Q: How does a nanobody grip a site where leucines, phenylalanines and a tryptophan on helices lie among charged residues, next to a tail rich in glycine and proline? The target is an excisionase family DNA binding protein from Actinomycetes.

Target sequence: MDSEDRLLTPGEVAALFRVDPKTVTRWAAAGRISSIRTPGGHRRFRESEVKKLLFGERGGPPPEQP

Starting nanobody: QVQLVESGGGLVQAGGSLRLSCAASGSISNVLRRGWYRQAPGKQRELVAAIIYTGSTNYADSVKGRFTISRDNAKNTVYLQMNSLKPGDTAVYYCNLALIERGLPEDYWGQGTQVTVSS

The predicted pose of the binder on its target:
């Protein structure tokens, strides 16, 4: 069976971060969050990438090194 | 401005336990995530444990079953209970707080606390 990463709408991402969906769209336009476009031109977000951002897993945040 | 102060680090024998604390002060609202990261000399920093606002947690595979993240929202404090410590857990541990400020995610970091596990 195919196992695929679920695609989220801007509204679903916004709910996870507790922000307005327009904020998520601005993040995507600025390259702060990865997105893909459907054939109809709508933005979608891979759930795995969104959760990595939510839990802070991606590359680790950049603290100052000792 | 937000300030994070870690405490609870130190020297402990293998098999022992430590509890780290990180108190946050300043303008704290819209908390997204609290977390603990660690960095050993010559290694990349890694996520150890995170807890998001819903209470959902995530742990590095290397610490599952031994470490527990918890929080006290009234005190703006996050904890890391570290049991069954191994020499490989030796590192500087950093506290992390992620907030949403004016529609932007902002991360704050503590200064780090050393944990040394001797055999």
């Amino acid at each position: 069976m195919d196992s695929e990463d679920r695609l989220l709408t801007p509204g679903e991402v916004a709910a996870l971060f507790r922000v307005d969906p327009k904020t998520v769209t601005r993040w995507a336009a600025a390259g702060r969050i990865s997105s893909i476009r459907t054939p109809g031109g709508h933005r979608r977000f891979r759930e795995s990438e969104v959760k990595k951002l939510l839990f802070g897993e991606r590359g680790g945040p950049p603290p100052e090194q000792p | 401005q937000v300030q994070l102060v870690e405490s609870g680090g130190g020297l402990v024998q293998a098999g022992g336990s430590l509890r780290l604390s990180c108190a946050a002060s300043g303008s704290i609202s819209n908390v997204l995530r609290r977390g603990w990261y660690r960095q050993a000399p010559g290694k990349q920093r890694e996520l150890v444990a995170a807890i998001i606002y819903t209470g959902s947690t995530n742990y590095a595979d290397s610490v599952k079953g031994r470490f527990t993240i918890s929080r006290d929202n009234a005190k703006n404090t996050v904890y890391l209970q570290m049991n069954s410590l191994k020499p490989g857990d030796t590192a500087v541990y950093y506290c992390n707080l992620a907030l949403i400020e004016r529609g932007l995610p902002e991360d704050y970091w503590g200064q780090g606390t050393q944990v040394t596990v001797s055999s």

A: It has to cover the greasy surfaces while finding partners for any polar groups it buries. All structures and outcomes here are computed, not measured in experiments. Numbering runs sequentially along each chain, with no antibody scheme, and every mutation is in the binder.

Q: Binder Arg33, in CDR1, hydrogen bonds to the backbone of target Leu54 and lies against Phe55 and Gly56. In CDR3, Gly103 makes a backbone hydrogen bond to target Trp27, and Asp107 rests on target Pro61. What does p.Arg33Asn + p.Gly103Ser + p.Asp107Phe do to binding?

A: Predicted binding becomes much weaker, and the starting sequence remains the working design. No reliable binding arrangement emerges, so the new contacts are unknown and no one mutation can be blamed.

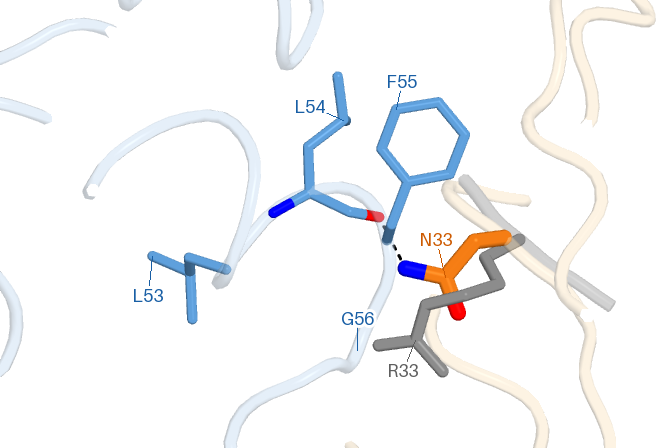
Mutation p.Arg33Asn near target Leu53 to Gly56, with the old side chain gray, the new one orange and target residues blue. Dashes in these pictures mark polar contacts in a single prediction; the description keeps to bonds found in a majority of the models.

Q: Take p.Arg33Gln alone, at the residue that meets target Leu54, Phe55 and Gly56. Is binding increased, decreased or unchanged?

A: Greatly decreased in the prediction, with no dependable placement on the target. Glutamine can donate hydrogen bonds, but it probably lacks the reach and positive charge that suit the backbone carbonyls at this helix end.

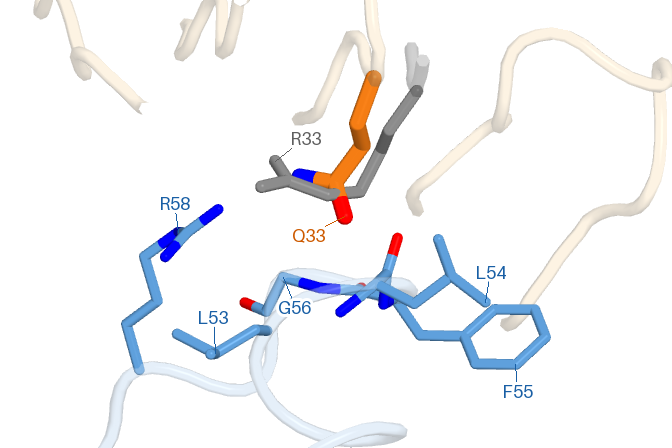
Mutation p.Arg33Gln near target Leu53 to Gly56 and target Arg58.

Q: Binder Ser56, in CDR2, sits against target Phe55. Does p.Ser56Lys help or harm?

A: Neither, really, as modelled, so it is not kept. Lysine only grazes the ring, which suggests this edge contact contributes little.

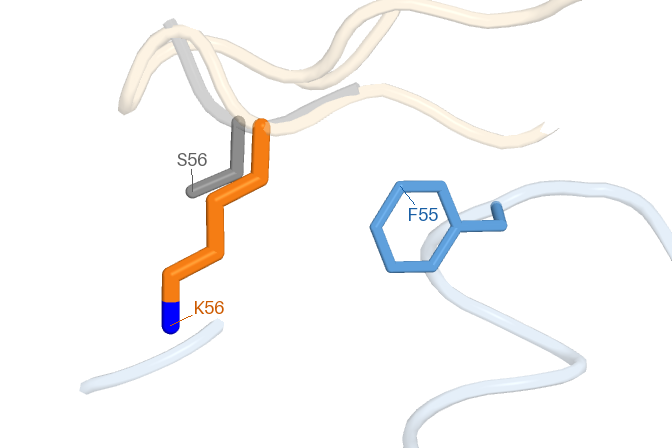
Mutation p.Ser56Lys beside target Phe55.

Q: Binder Asn30, in CDR1, brushes target Arg18. Ser56 and Asn58, in CDR2, touch target Phe55, and Asn58 hydrogen bonds to target Glu57. Asn96, in CDR3, has no lasting contact. What follows from p.Asn30Tyr + p.Ser56Gly + p.Asn58Phe + p.Asn96Leu?

A: Binding is expected to weaken, and the mutant, which cannot be placed with confidence, is dropped. Phenylalanine cannot supply the hydrogen bond to Glu57, though that is only one possible cause.

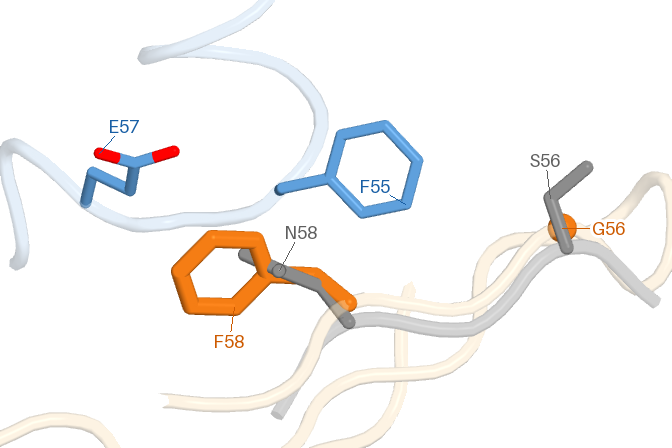
Mutations p.Asn58Phe and p.Ser56Gly near target Phe55 and Glu57.

Q: Binder Val31, in CDR1, hydrogen bonds through its backbone to target Arg18. Arg33 holds the backbone of target Leu54, and Ser56 touches target Phe55. How would you classify p.Val31Pro + p.Arg33Glu + p.Ser56Arg?

A: As a large predicted decrease, with no trustworthy complex. Losing Arg33 could be enough, since glutamate offers carbonyls no donor. Proline may also distort the loop.

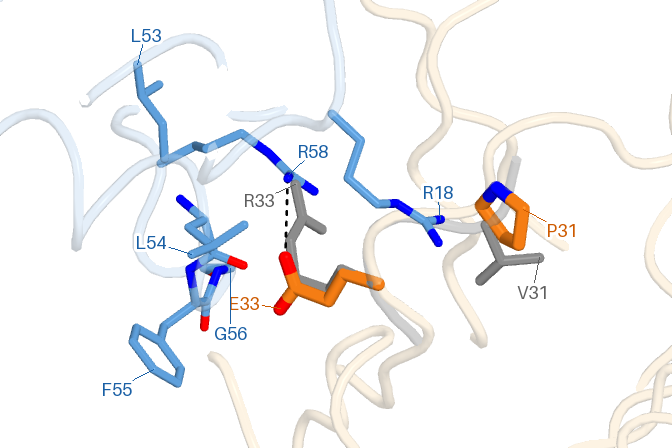
Mutations p.Arg33Glu and p.Val31Pro near target Arg18 and Leu53 to Gly56.

Q: Binder Arg33 meets target Leu54 to Gly56, Asn96 has no steady partner, and Asp107 touches target Pro61. Is p.Arg33Gln + p.Asn96Tyr + p.Asp107Tyr helpful or harmful?

A: Very harmful, by the prediction, and the binding geometry is again uncertain. Gln33 does this alone, so all we learn about the tyrosines is that they do not rescue it.

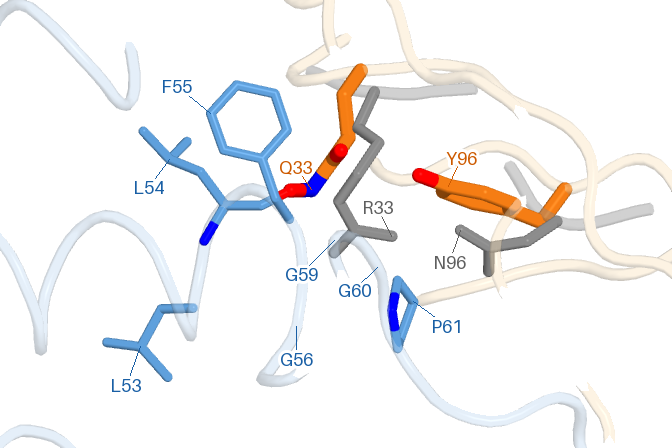
Mutations p.Arg33Gln and p.Asn96Tyr near target Leu53 to Gly56 and Gly59 to Pro61.

Q: In the binder's CDR2, Ala50 touches target Phe55, while Tyr53 lies along target Leu16 and Arg18 and hydrogen bonds to the Leu16 backbone. Arg33 and Gly103 bond to target Leu54 and Trp27, respectively. What is the consequence of p.Arg33Thr + p.Ala50Gly + p.Tyr53Thr + p.Gly103Leu?

A: Computed binding is far weaker, with no convincing fit, so the working design stands. Several contacting side chains shrink at once, and their effects cannot be separated from the loss of Arg33.

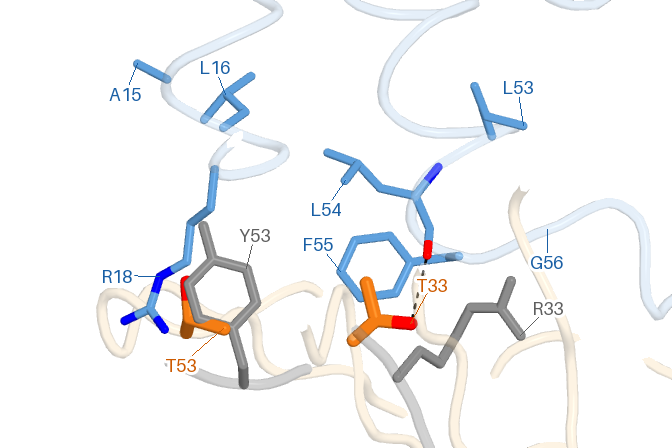
Mutations p.Arg33Thr and p.Tyr53Thr near target Leu16, Arg18, Leu54 and Phe55.

Q: Binder Asn30 skims target Arg18, while in CDR3 Pro105 rests on target Trp27 and Asp107 on target Pro61. Does p.Asn30Arg + p.Pro105Gly + p.Asp107Trp raise binding, lower it or leave it unchanged?

A: Predicted binding is about unchanged, and the mutant is not adopted. Arg30 still only skims Arg18, Gly105 grazes target Arg32 and Gly60, and Trp107 finds no stable partner. Binder Val31 loses its hydrogen bond, Ile100 moves from target Val19 and Trp27 to Arg18, and Leu104 settles against target Phe17 and Trp27. CDR3 seems to trade one way of covering the patch for another.

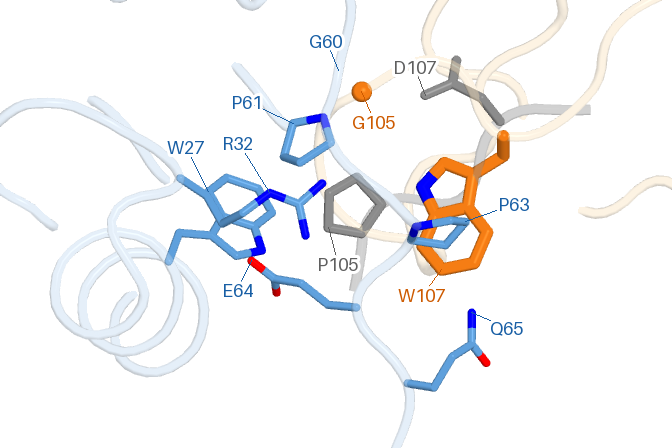
Mutations p.Asp107Trp and p.Pro105Gly near target Trp27, Arg32, Gly60 and Pro61.

Q: Binder Ile52, in CDR2, nestles against target Leu54 and Phe55. Does p.Ile52Thr help or harm?

A: It harms modelled binding and is discarded. Threonine touches the same residues, but being smaller and more polar, it probably covers them less well. Binder Trp109 also loses contact with target Pro63.

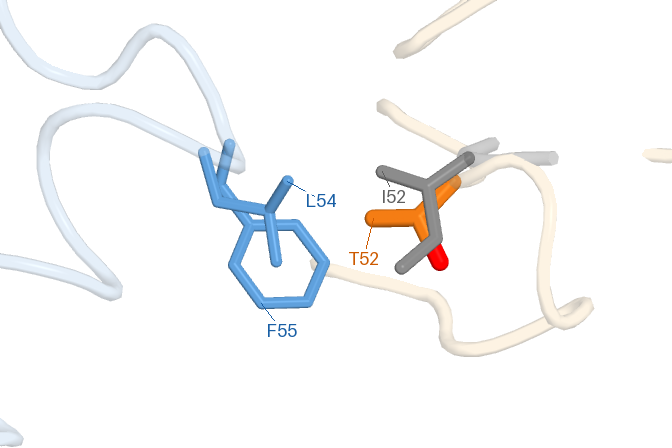
Mutation p.Ile52Thr beside target Leu54 and Phe55.

Q: Binder Asn96 has no consistent target contact. What effect does p.Asn96Leu have by itself?

A: Essentially none is predicted, and it is not retained. Leucine finds no partner either. Binder Arg45 loses its hydrogen bond to target Pro61, and Ile100 and Gly103 let go of target Trp27, so those contacts may be dispensable.

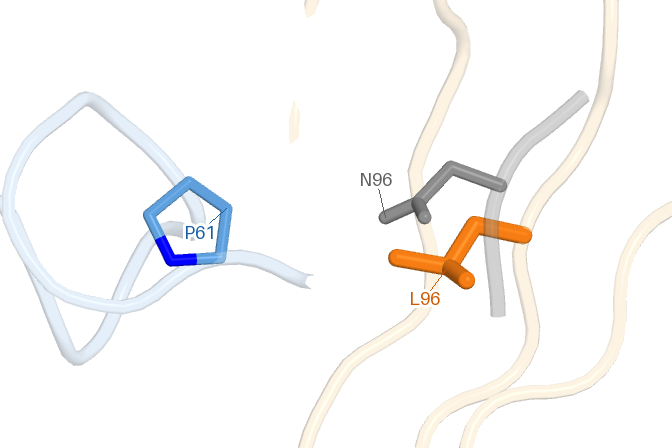
Mutation p.Asn96Leu near target Pro61.

Q: Binder Leu104, in CDR3, just grazes target Trp27. Is binding increased, decreased or unchanged with p.Leu104Glu?

A: Increased, in the prediction, and this becomes the working design. Glu104 forms a salt bridge with target Arg26, so an underused hydrophobic side chain gives way to a complementary charge. That apparently outweighs losing the contacts of binder Arg45 with target Pro61, and of Ile100 and Gly103 with target Trp27.

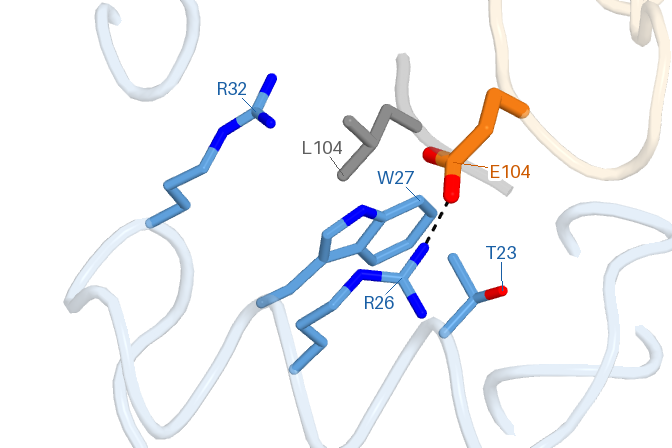
Mutation p.Leu104Glu near target Thr23, Arg26, Trp27 and Arg32.

Q: Binder Asn30 brushes target Arg18, Leu32 in CDR1 lies against target Phe17 and Leu54, and Ile52 against Leu54 and Phe55. Does p.Asn30Leu + p.Leu32Ile + p.Ile52Met help or harm?

A: It harms predicted binding severely, leaving no reliable complex, and is rejected. Positions 32 and 52 stay hydrophobic, so shape may matter there, though no mutation is isolated.

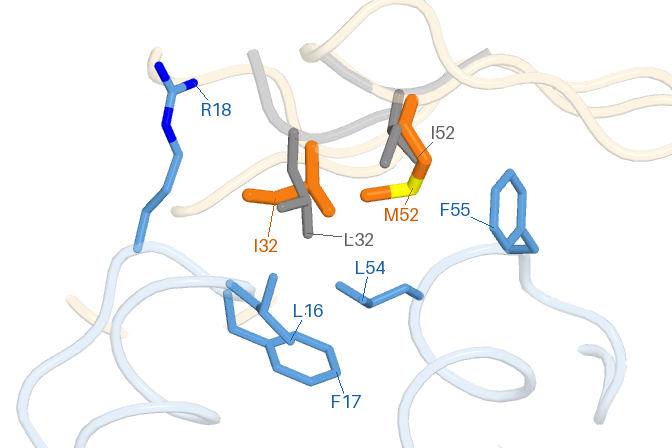
Mutations p.Leu32Ile and p.Ile52Met near target Phe17, Leu54 and Phe55.

Q: Binder Val31 has its backbone bond to target Arg18, Asn58 touches target Phe55 and bonds to Glu57, and Asp107 now lacks a steady contact. What does p.Val31Gly + p.Asn58Arg + p.Asp107Glu do?

A: Binding is predicted to strengthen, and all three mutations enter the working design. Binder Arg58 stays against Phe55 and forms a salt bridge with Glu57. Gly31 keeps the backbone bond, Glu107 has no regular partner, and binder Leu32 shifts from target Leu54 to Arg18. The charge pair is a plausible reason, but it is not tried alone.

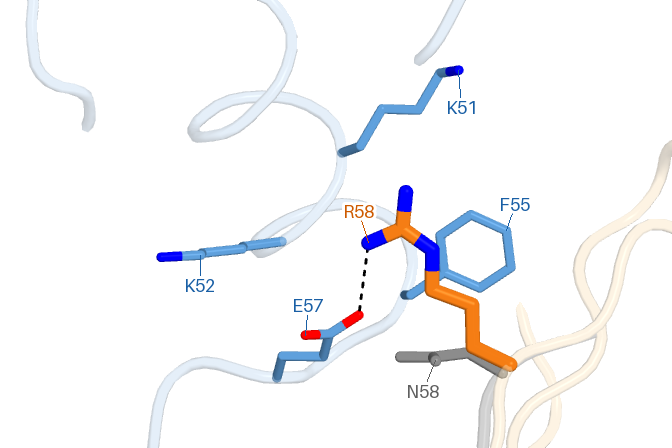
Mutation p.Asn58Arg near target Lys51, Lys52, Phe55 and Glu57.

Q: Binder Ile100, in CDR3, contacts target Val19. Which way does binding go with p.Ile100Tyr?

A: Down, as computed, so isoleucine stays. Tyrosine reaches target Phe17 and Trp27 as well as Val19, and binder Leu32 returns from target Arg18 to Leu54. The contacts do not explain the decline, and touching more residues need not mean fitting better.

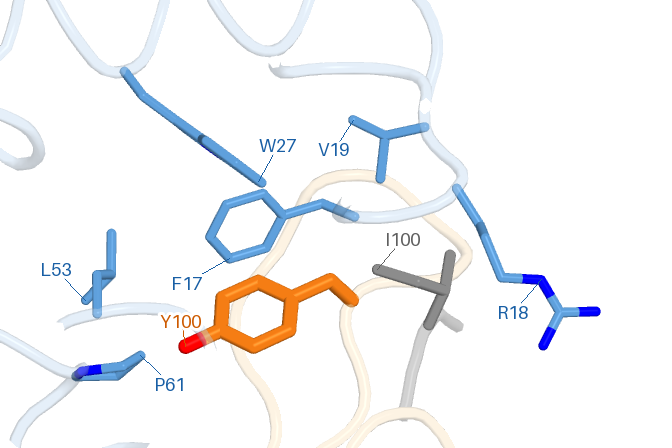
Mutation p.Ile100Tyr near target Phe17, Val19 and Trp27.

Q: Binder Ser56 still touches target Phe55. Does p.Ser56Tyr help or harm?

A: Neither, in the model, and it is left out. Tyrosine also lies against Phe55. Together with the lysine result, this suggests the position has room for bulk but gains little from it.

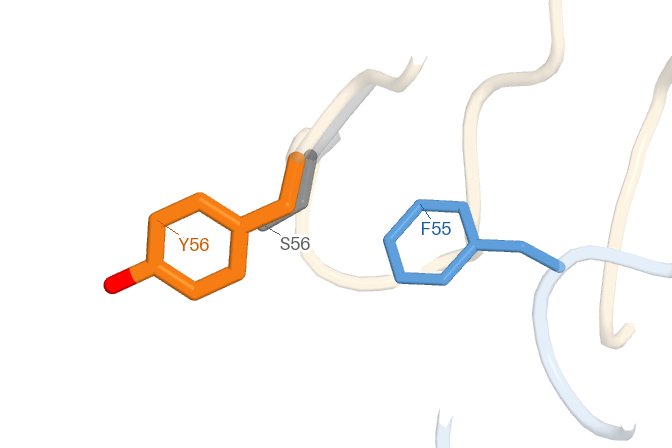
Mutation p.Ser56Tyr beside target Phe55.

Q: Binder Gly31 bonds to target Arg18, Ser56 touches target Phe55, Glu101 in CDR3 has no lasting contact, and Pro105 rests on target Trp27. What comes of p.Gly31Val + p.Ser56Ala + p.Glu101Arg + p.Pro105Ile?

A: Predicted binding becomes stronger, and this mutant is the new working design. Ile105 fits against target Phe17, Trp27 and Leu53. Ala56 keeps touching Phe55, while Val31 and Arg101 have no steady partners. Binder Arg33 gains a hydrogen bond to the backbone of target Leu53, Gly103 gains a backbone bond to target Arg26, and Leu32 moves from target Arg18 to Leu54. Better filling of the hydrophobic patch by Ile105 may be the reason, but the gain belongs to the set.

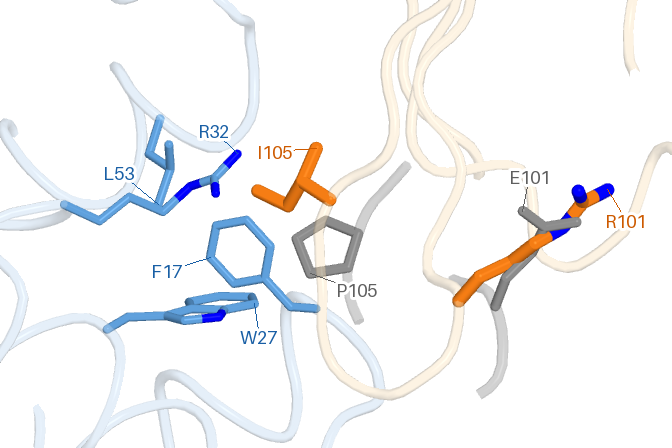
Mutations p.Pro105Ile and p.Glu101Arg near target Phe17, Trp27, Arg32 and Leu53.

Q: Binder Leu32 touches target Phe17 and Leu54, and Ile52 touches Leu54 and Phe55. Tyr53 bonds to target Leu16 and lies along it and Arg18, while binder Arg58 touches Phe55 and pairs with Glu57. How do you classify p.Leu32Ile + p.Ile52Phe + p.Tyr53Trp + p.Arg58Glu?

A: Predicted binding is sharply decreased, and the mutant is set aside. Glu58 still touches Phe55 but loses the salt bridge, and may repel Glu57. Ile32 swaps Leu54 for Arg18, Phe52 adds Leu16, and Trp53 keeps the hydrogen bond but no longer lies against Leu16. Binder Tyr37 gains a bond to the Phe55 backbone, while Arg33, Leu47 and Ala56 lose target Leu53, Glu57 and Phe55, respectively. Charge reversal and altered shape could both contribute.

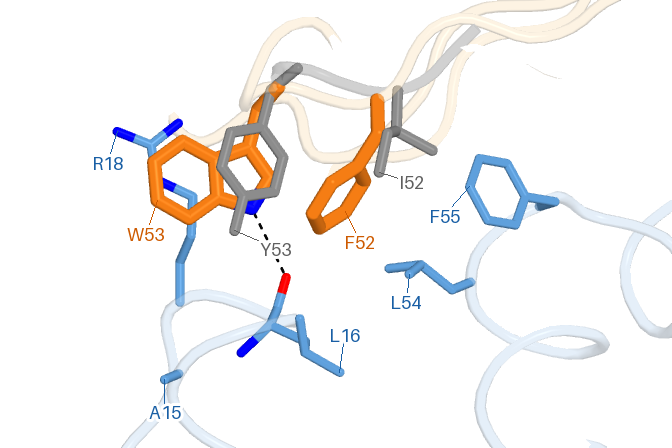
Mutations p.Tyr53Trp and p.Ile52Phe near target Leu16, Arg18, Leu54 and Phe55.

Q: Which design is best overall?

A: The one carrying p.Ser56Ala + p.Asn58Arg + p.Glu101Arg + p.Leu104Glu + p.Pro105Ile + p.Asp107Glu, with position 31 back to valine. Its predicted binding is far better than that of the start, and its interface is modelled with confidence.

Final sequence: QVQLVESGGGLVQAGGSLRLSCAASGSISNVLRRGWYRQAPGKQRELVAAIIYTGATRYADSVKGRFTISRDNAKNTVYLQMNSLKPGDTAVYYCNLALIRRGEIEEYWGQGTQVTVSS

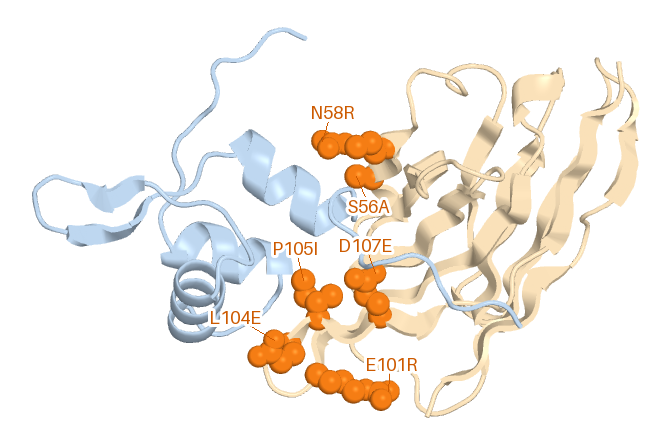
The whole final complex, with the target pale blue, the binder pale orange and side chains that differ from the start as orange spheres.

Q: What does this target want from a binder?

A: The predictions favor arginine at binder position 33, bonding to the backbone of target Leu53 and Leu54. They favor aliphatic side chains at binder positions 32, 52, 100 and 105 over the hydrophobic surface of target Phe17, Val19, Trp27, Leu53, Leu54 and Phe55. Binder Tyr53 covers target Leu16 and Arg18, while framework Tyr37, Arg45, Leu47 and Trp109 hold the tail.

Around the rim they favor complementary charges: binder Glu104, which in the final design pairs with target Arg26 and Arg32, and binder Arg58 against target Glu57. Support for Arg58 and Ile105 comes only from combined mutations. Binder positions 56 and 96 appear tolerant. The predictions argue against replacing Arg33, putting a small polar residue at 52 or tyrosine at 100, and, less certainly, placing an acid opposite target Glu57.